User: The target is phosphopantetheine adenylyltransferase from Actinomycetes, and the binder is an 89-residue minibinder.

Target sequence: MAPAHGSLAIYPGTFDPFTPGHRDLVARARVMFDQVIVLLAVNADKRPTAEATVRAARVRDAMPAAWGNVEVDTWTGLTAAYCVRRGATVIVRGVRRAADLRQEYQLAAMNEQLGIQTVWLPSRPELAATSSTVAREYRSARGERPLRPQSKNARDAP

Starting design: GDEEQTAKIDAVFNAAASKKYDELREALKTGKGVRTLEDIINAFAEMKKNAPDEIRAAAKELGVDLSEDDFELATAMLIDKFDDFELNV

Predicted structure:
């Protein structure tokens, strides 16, 4: 093991929008790890690269500049490939509710096969409703419905 | 809205997703057809292509009768769930 290099964690998500719950999770992760990369996952099938750049800027603006050990980056492709590129072996995920754990376990188990460990941080109860509320808002806005639900809210649901 | 119908749609696409994630993880574990990160990307592409069939199978297994609109919604939700899962692998 190489204790001389600081620990690095990747916090992946779509972050559209970046919520107070996401920011709180970054705040907690950054005191557990020497560096945290908030990684905006970009769906190449769906989007202009310029939109991802704007979204990344919004995420940076939502966090204190004093968080010097937090970086925001964008990535198209598997998070595991990003982890190899940056020499990261740890992913941080938020967990809001027990109902989300089946998928989070499946994700963690898959990433374990790829040499990546997952750290789960439970969402604070007062912030957990933020993600659930956004998911309900997408369902209730069916007149504007996308061909599919937006992924960022489902990923960060408690 | 219709909370019962939404719950049925949710149950169907979640069951379909769980089945496919279990299958992919086992394929990766055993090295049977999935060994590289590019194999994983290709597997997700195939899963998304087959999403309508997976929704039909899950609905039948759960005894859920989906209208055409609900089937299209569940299929779109499954594809989005696969996209989200893939981005975090």
């Amino acid at each position: 093991m190489a204790p001389a290099h600081g620990s690095l964690a990747i916090y992946p998500g779509t972050f559209d929008p970046f919520t107070p719950g996401h920011r709180d999770l970054v705040a907690r992760a950054r005191v557990m790890f020497d560096q945290v990369i908030v990684l905006l996952a970009v769906n190449a099938d769906k989007r202009p690269t310029a939109e991802a750049t704007v979204r990344a800027a919004r995420v940076r603006d939502a966090m204190p500049a004093a968080w010097g050990n937090v970086e925001v980056d964008t990535w198209t492709g598997l998070t595991a490939a990003y982890c190899v590129r940056r020499g990261a072996t740890v992913i941080v995920r938020g967990v809001r509710r027990a109902a989300d754990l089946r998928q989070e376990y499946q994700l963690a188990a898959m990433n374990e096969q790829l040499g990546i460990q997952t750290v789960w941080l439970p969402s604070r109860p007062e912030l957990a409703a933020t993600s659930s509320t956004v998911a309900r808002e997408y369902r209730s806005a069916r007149g504007e419905r996308p061909l599919r639900p937006q992924s960022k809210n489902a990923r960060d649901a408690p | 809205g219709d909370e019962e119908q939404t719950a049925k749609i949710d149950a169907v696409f979640n069951a379909a997703a769980s089945k496919k994630y279990d299958e992919l993880r086992e394929a990766l574990k055993t090295g049977k057809g999935v060994r590289t990160l590019e194999d994983i990307i290709n597997a997700f592409a195939e899963m998304k292509k087959n999403a309508p069939d997976e929704i039909r199978a899950a609905a039948k297994e759960l005894g859920v009768d989906l209208s055409e609109d609900d089937f299209e919604l569940a299929t779109a939700m499954l594809i989005d769930k696969f996209d989200d899962f893939e981005l975090n692998v």

How does this design sit on the target?

Expert: Binder helix 1 lays Y21, L24, R25, L28 and K29 along the target helix that includes Q106, M110 and L114. Helix 2 sets L37, I40 and I41 against target L78. Near the end of helix 3, binder F85 rests on target Q103, Q106, L107 and M110, and the terminal V89 forms backbone hydrogen bonds with target T79 and A80. Every structure and change in binding here is computed, not measured.

User: Taking the start as the current lead, classify the A76->K variant as affinity-enhancing, affinity-reducing or neutral.

Expert: Affinity-reducing, by prediction. Binder A76, in helix 3, has no lasting contact with the target, and the lysine variant cannot be placed reliably, so contacts do not explain the loss.

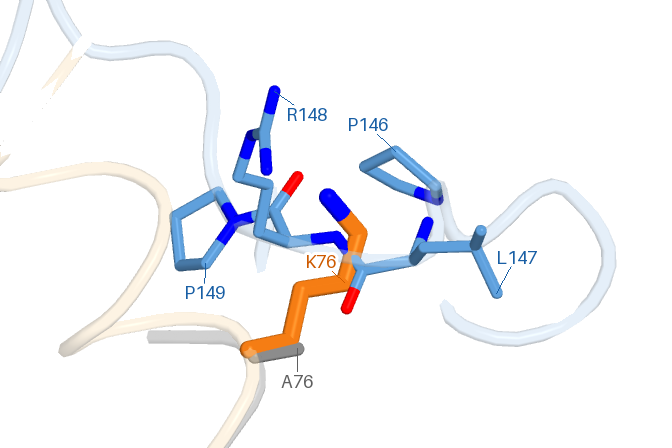
A76->K overlaid on the earlier pose, with the old side chain gray, the new one orange and target P146, L147, R148 and P149 blue. These views use one predicted model apiece and draw its polar contacts as dashes; the discussion ignores those that don't recur across predictions.

User: Tell me if D70->N compromises binding.

Expert: Yes, predicted binding is severely compromised. Binder D70, in helix 3, makes no steady target contact, yet swapping its carboxylate for an amide leaves the binding mode uncertain. The charge may matter indirectly.

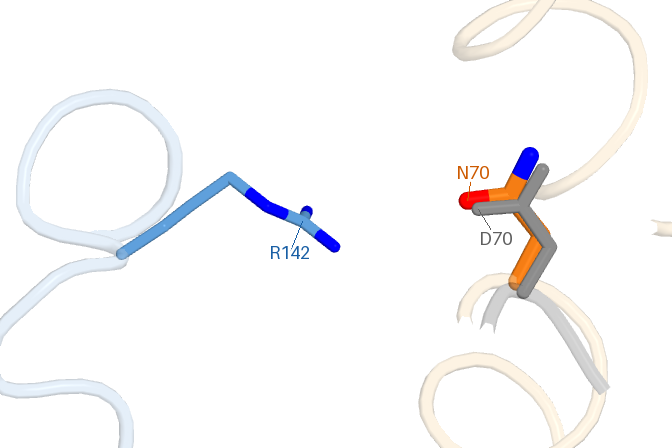
D70->N overlaid on the earlier pose, with target R142.

User: If D84->Y went into the binder, would the complex be more or less stable?

Expert: Less stable, as modelled. D84 in helix 3 forms a salt bridge with target R155. The variant has no dependable pose, but tyrosine cannot supply that negative charge, which plausibly accounts for the decline.

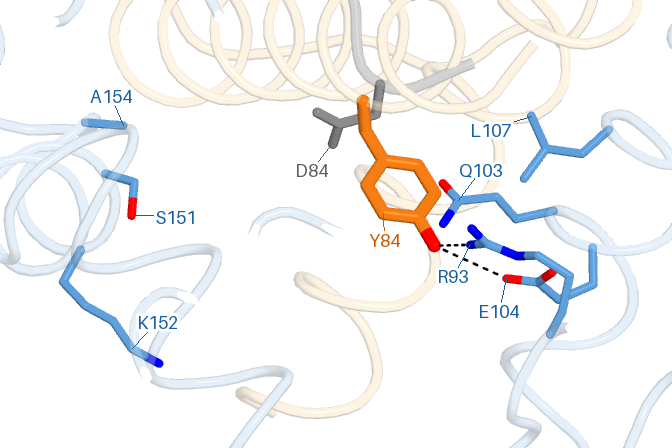
D84->Y with target R93, Q103, E104 and L107.

User: Does L87->S compromise recognition of the target?

Expert: Yes, recognition is predicted to suffer. Binder L87, late in helix 3, leans on target A41 and hydrogen-bonds through its backbone to target T79. With serine, the binder's placement becomes unclear. This design may rely on leucine's nonpolar contact to steady its end.

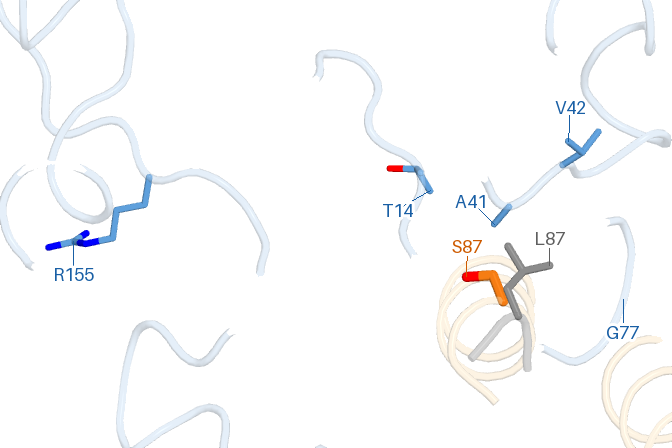
L87->S with target T14, A41, V42 and G77.

User: What verdict would you give F85->H for binding the target?

Expert: Very unfavourable; computed binding drops sharply. The binder's F85 ring lies against target Q103, Q106, L107 and M110, while the histidine variant finds no convincing arrangement. A smaller, more polar ring probably suits the leucine and methionine surface poorly.

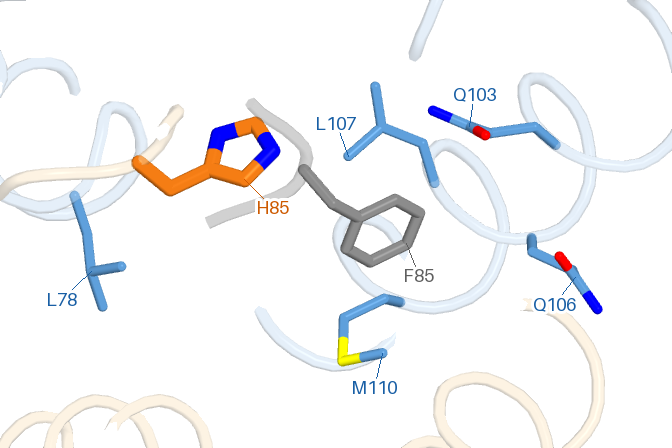
F85->H overlaid on the earlier pose, with target Q103, Q106, L107 and M110.

User: Is S18->A affinity-enhancing, affinity-reducing or neutral?

Expert: Neutral in the prediction. Binder S18, in helix 1, hydrogen-bonds to target R102, whereas alanine only grazes target Q106. That hydrogen bond appears dispensable here, though the current lead keeps serine.

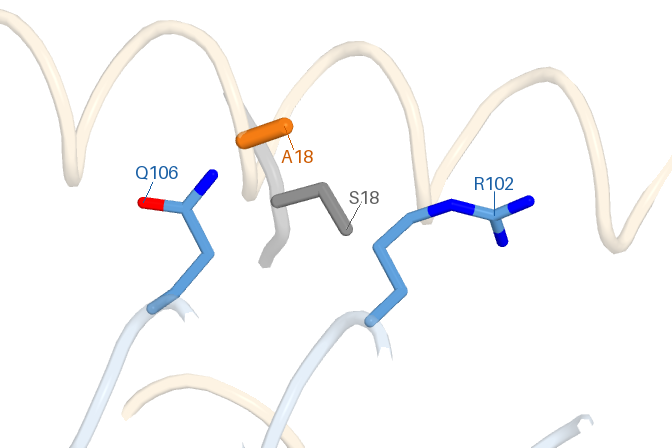
S18->A with target R102 and Q106.

User: Tell me whether V89->F compromises binding.

Expert: Yes, expected binding is far weaker. Besides its backbone bonds, binder V89 tucks its side chain against target L78 and M110. No reliable pose emerges with phenylalanine, whose ring may be too bulky for this spot.

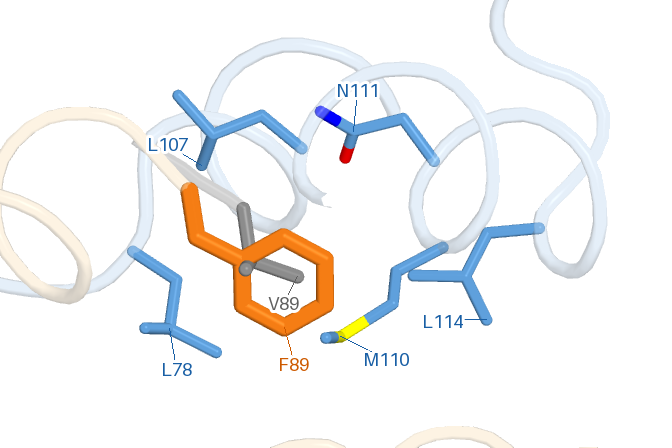
V89->F with target L78, L107, M110 and L114.

User: With I41->N in the binder, would the complex be more or less stable?

Expert: Less stable, by prediction. I41 in helix 2 makes a hydrophobic contact with target L78, and the asparagine variant has no well-defined placement. A polar amide is probably a poor partner for that leucine.

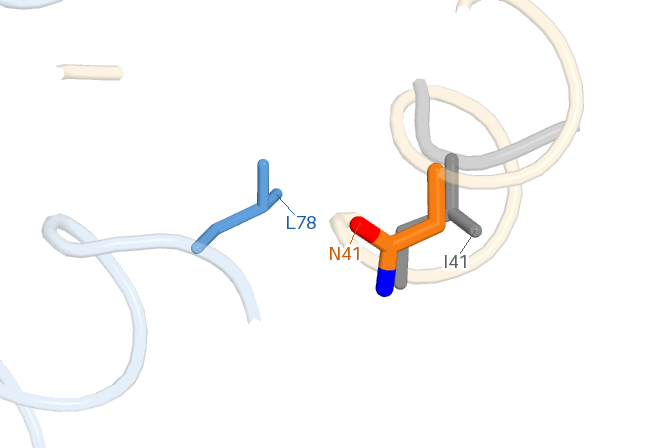
I41->N with target L78.

User: Does A76->Q compromise recognition?

Expert: Yes, modelled recognition is badly compromised. Binder A76 has no steady contact to lose, and the variant's pose is uncertain. Since lysine also fares poorly, this position may prefer a small residue, although the contacts do not show why.

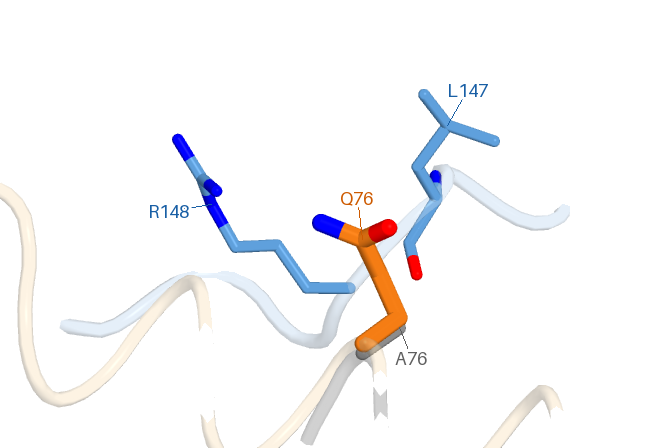
A76->Q overlaid on the earlier pose, with target L147 and R148.

User: What is your verdict on L73->W?

Expert: Favourable; predicted binding goes up. Binder L73, in helix 3, has no persistent target contact. Tryptophan rests against target P146, R148 and P149 and hydrogen-bonds to the P146 backbone. Its broad ring and NH group seem suited to this proline-containing stretch, though the pose also shifts, so the gain may not be purely local. This variant becomes the current lead.

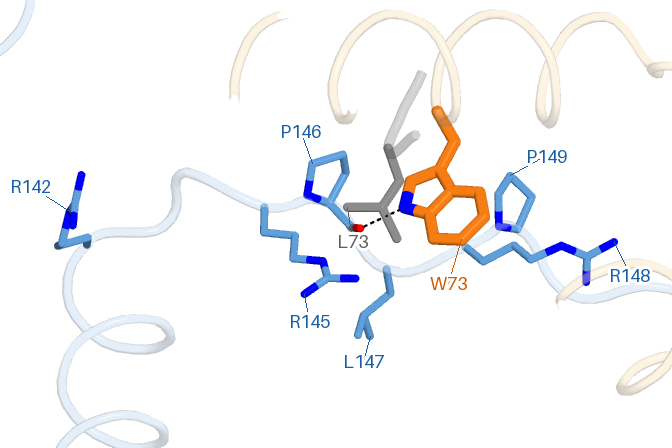
L73->W with target P146, L147, R148 and P149.

User: Classify L24->Y by its effect on the current lead's affinity.

Expert: Strongly affinity-reducing, as computed. Binder L24, in helix 1, sits against target M110. The tyrosine variant cannot be positioned with confidence; its larger ring and hydroxyl may not fit where leucine does.

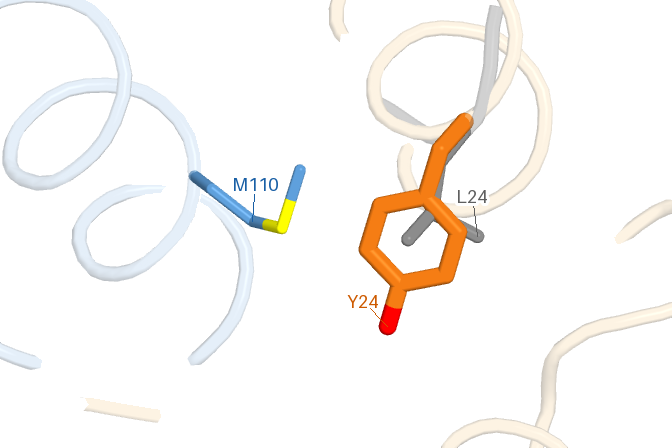
L24->Y overlaid on the earlier pose, with target M110.

User: Tell me if L37->F compromises binding.

Expert: It doesn't; it is predicted to strengthen it. Binder L37, in helix 2, touches target L78, A80, A81 and L114. Phenylalanine keeps these and also reaches target V84, probably covering the hydrophobic patch more fully. F37 joins W73 in the current lead.

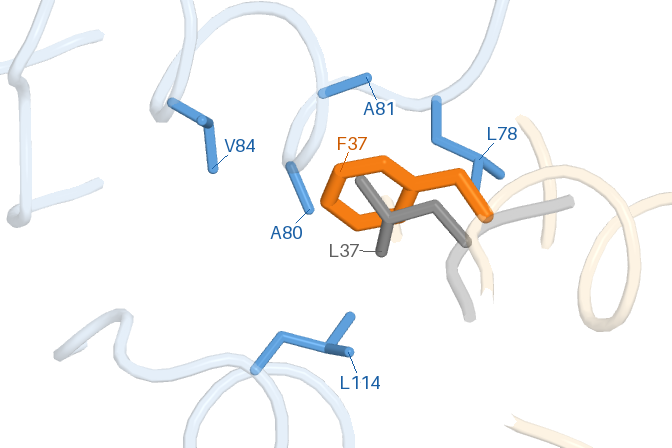
L37->F with target L78, A80, A81, V84 and L114.

User: If R25->L went in, would the complex be more or less stable?

Expert: Much more stable, as modelled. In the current lead, R25 in helix 1 lies against target A109, M110 and Q113. Leucine retains A109 and M110, nonpolar partners that likely suit it better than a charged arginine. Elsewhere, binder S18 gains a backbone hydrogen bond to target Q106, and binder Y21 picks up target Q103 and M110, while binder V89 loses its packing against target L78 and M110. L25 is carried forward with F37 and W73.

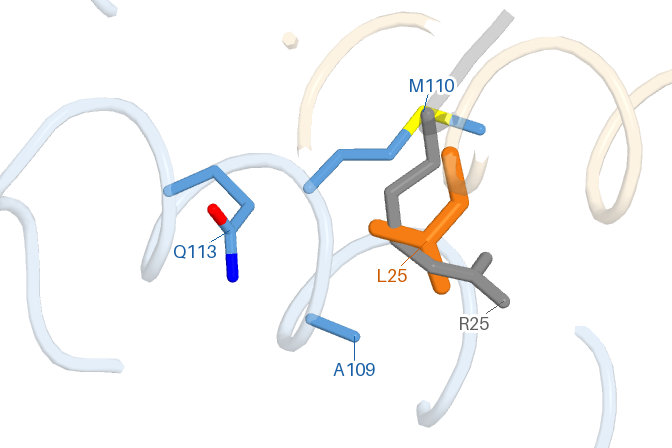
R25->L with target A109, M110 and Q113.

User: Does Y21->W compromise recognition of the target?

Expert: Yes, predicted recognition falls steeply. Binder Y21, in helix 1, contacts target Q103, Q106 and M110; tryptophan trades Q103 for L107. Binder V89 regains its packing on target L78 and M110, but target R102 loses its hydrogen bond with binder S18 and its salt bridge with binder D22. The larger ring may push helix 1 out of alignment.

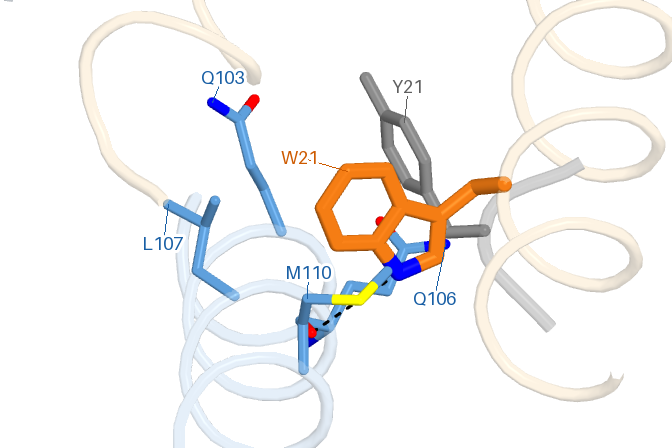
Y21->W with target Q103, Q106, L107 and M110.

User: What verdict would you give D2->E?

Expert: Neutral; computed binding is essentially flat. Binder D2, at the start of helix 1, sits near the similarly charged target D156, while glutamate forms a salt bridge with target R148. That looks helpful, but a charge pair at a chain end may be worth little. The current lead keeps D2.

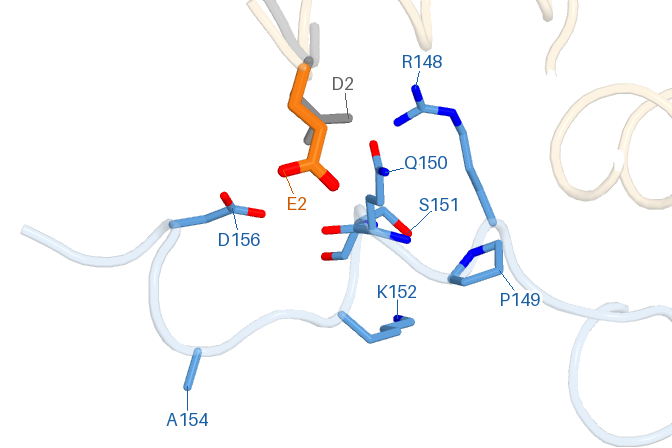
D2->E with target R148, P149 and D156.

User: How would you classify V89->N for affinity?

Expert: Strongly affinity-reducing, by prediction. In the current lead, V89 holds target T79 and A80 through backbone hydrogen bonds alone, yet asparagine leaves no trustworthy pose. Valine's branched, nonpolar side chain may help hold that backbone in shape.

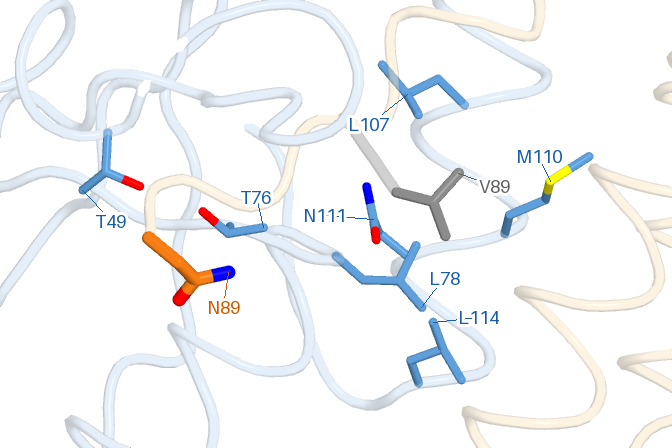
V89->N overlaid on the earlier pose, with target L78, M110, N111 and L114.

User: Tell me if L87->S compromises binding when made in the current lead.

Expert: No, predicted binding is intact. Serine gives up leucine's contact with target A41 but keeps the backbone hydrogen bond to target T79. The same substitution sets the starting design back, so the interface with L25, F37 and W73 may depend less on this side chain. With no clear gain, L87 stays.

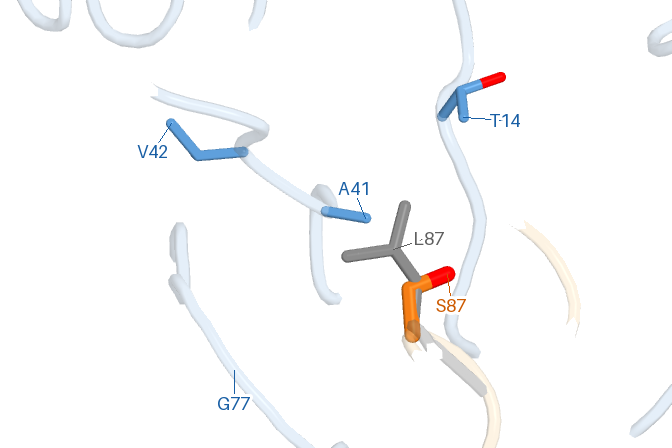
L87->S with target T14, A41, V42 and G77.

User: Would V89->W make the complex more or less stable?

Expert: Far less stable, as modelled. Tryptophan keeps valine's backbone bonds to target T79 and A80, adds packing against target L107, M110 and L114, and hydrogen-bonds to target N111. However, binder F37 and I40 lose target L114, and binder L87 loses its backbone bond to target T79. The big ring seems to make its contacts at its neighbours' expense.

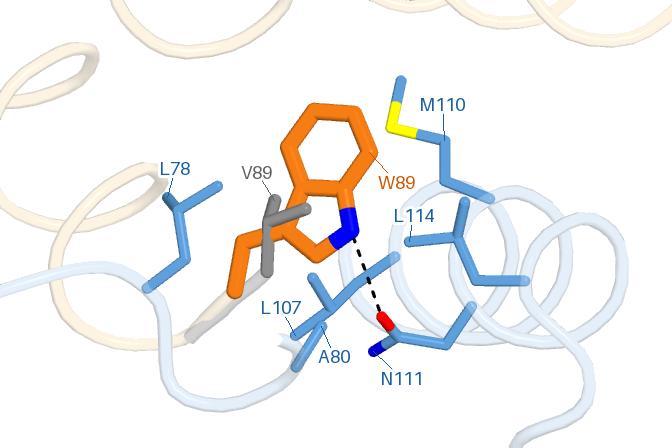
V89->W with target L78, L107, M110, N111 and L114.

User: Which design is best overall?

Expert: The variant carrying R25->L, L37->F and L73->W. It is predicted to bind far better than the start, and its interface is modelled with confidence.

Final design: GDEEQTAKIDAVFNAAASKKYDELLEALKTGKGVRTFEDIINAFAEMKKNAPDEIRAAAKELGVDLSEDDFEWATAMLIDKFDDFELNV

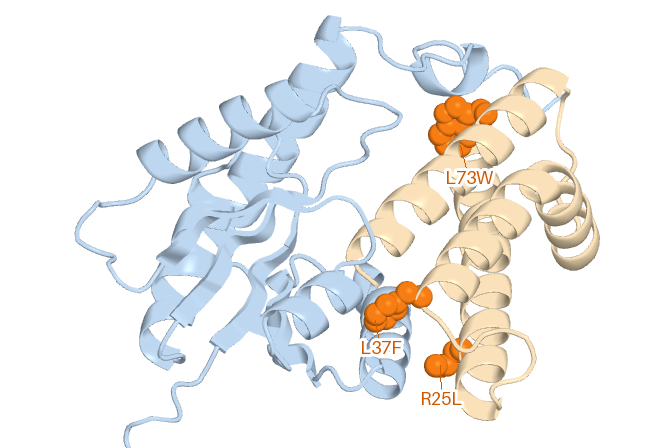
The whole final complex, with the target pale blue, the binder pale orange and the side chains that differ from the start as orange spheres.

User: What does this target want from a binder?

Expert: The predictions favour well-fitted nonpolar side chains over the target surface around L78, M110 and L114. On binder helix 1, that means leucine at 24 and 25, with tyrosine rather than tryptophan at 21. On helix 2, it means phenylalanine at 37, reaching target V84, supported by I40 and I41. Helix 3 does best with phenylalanine at 85 and tryptophan at 73, which in the final design lies against target L147. At the binder's end, compact V89 pairs its backbone with target T79 and A80.

Polar contacts surround this core: binder D22 with target R102, binder K81 with target Q103, binder D83 with target K46, and binder N88 with target R93 and N111. Binder positions 2 and 18 tolerate the modest substitutions tried, while 87 accepts serine only in the later design.

The predictions argue against polar replacements at binder positions 41, 85 and 89, and against larger aromatic rings at 21, 24 and 89. They also favour keeping D70, A76 and D84, at least in the starting design. An added contact is most promising when the neighbouring parts of the interface can accommodate it.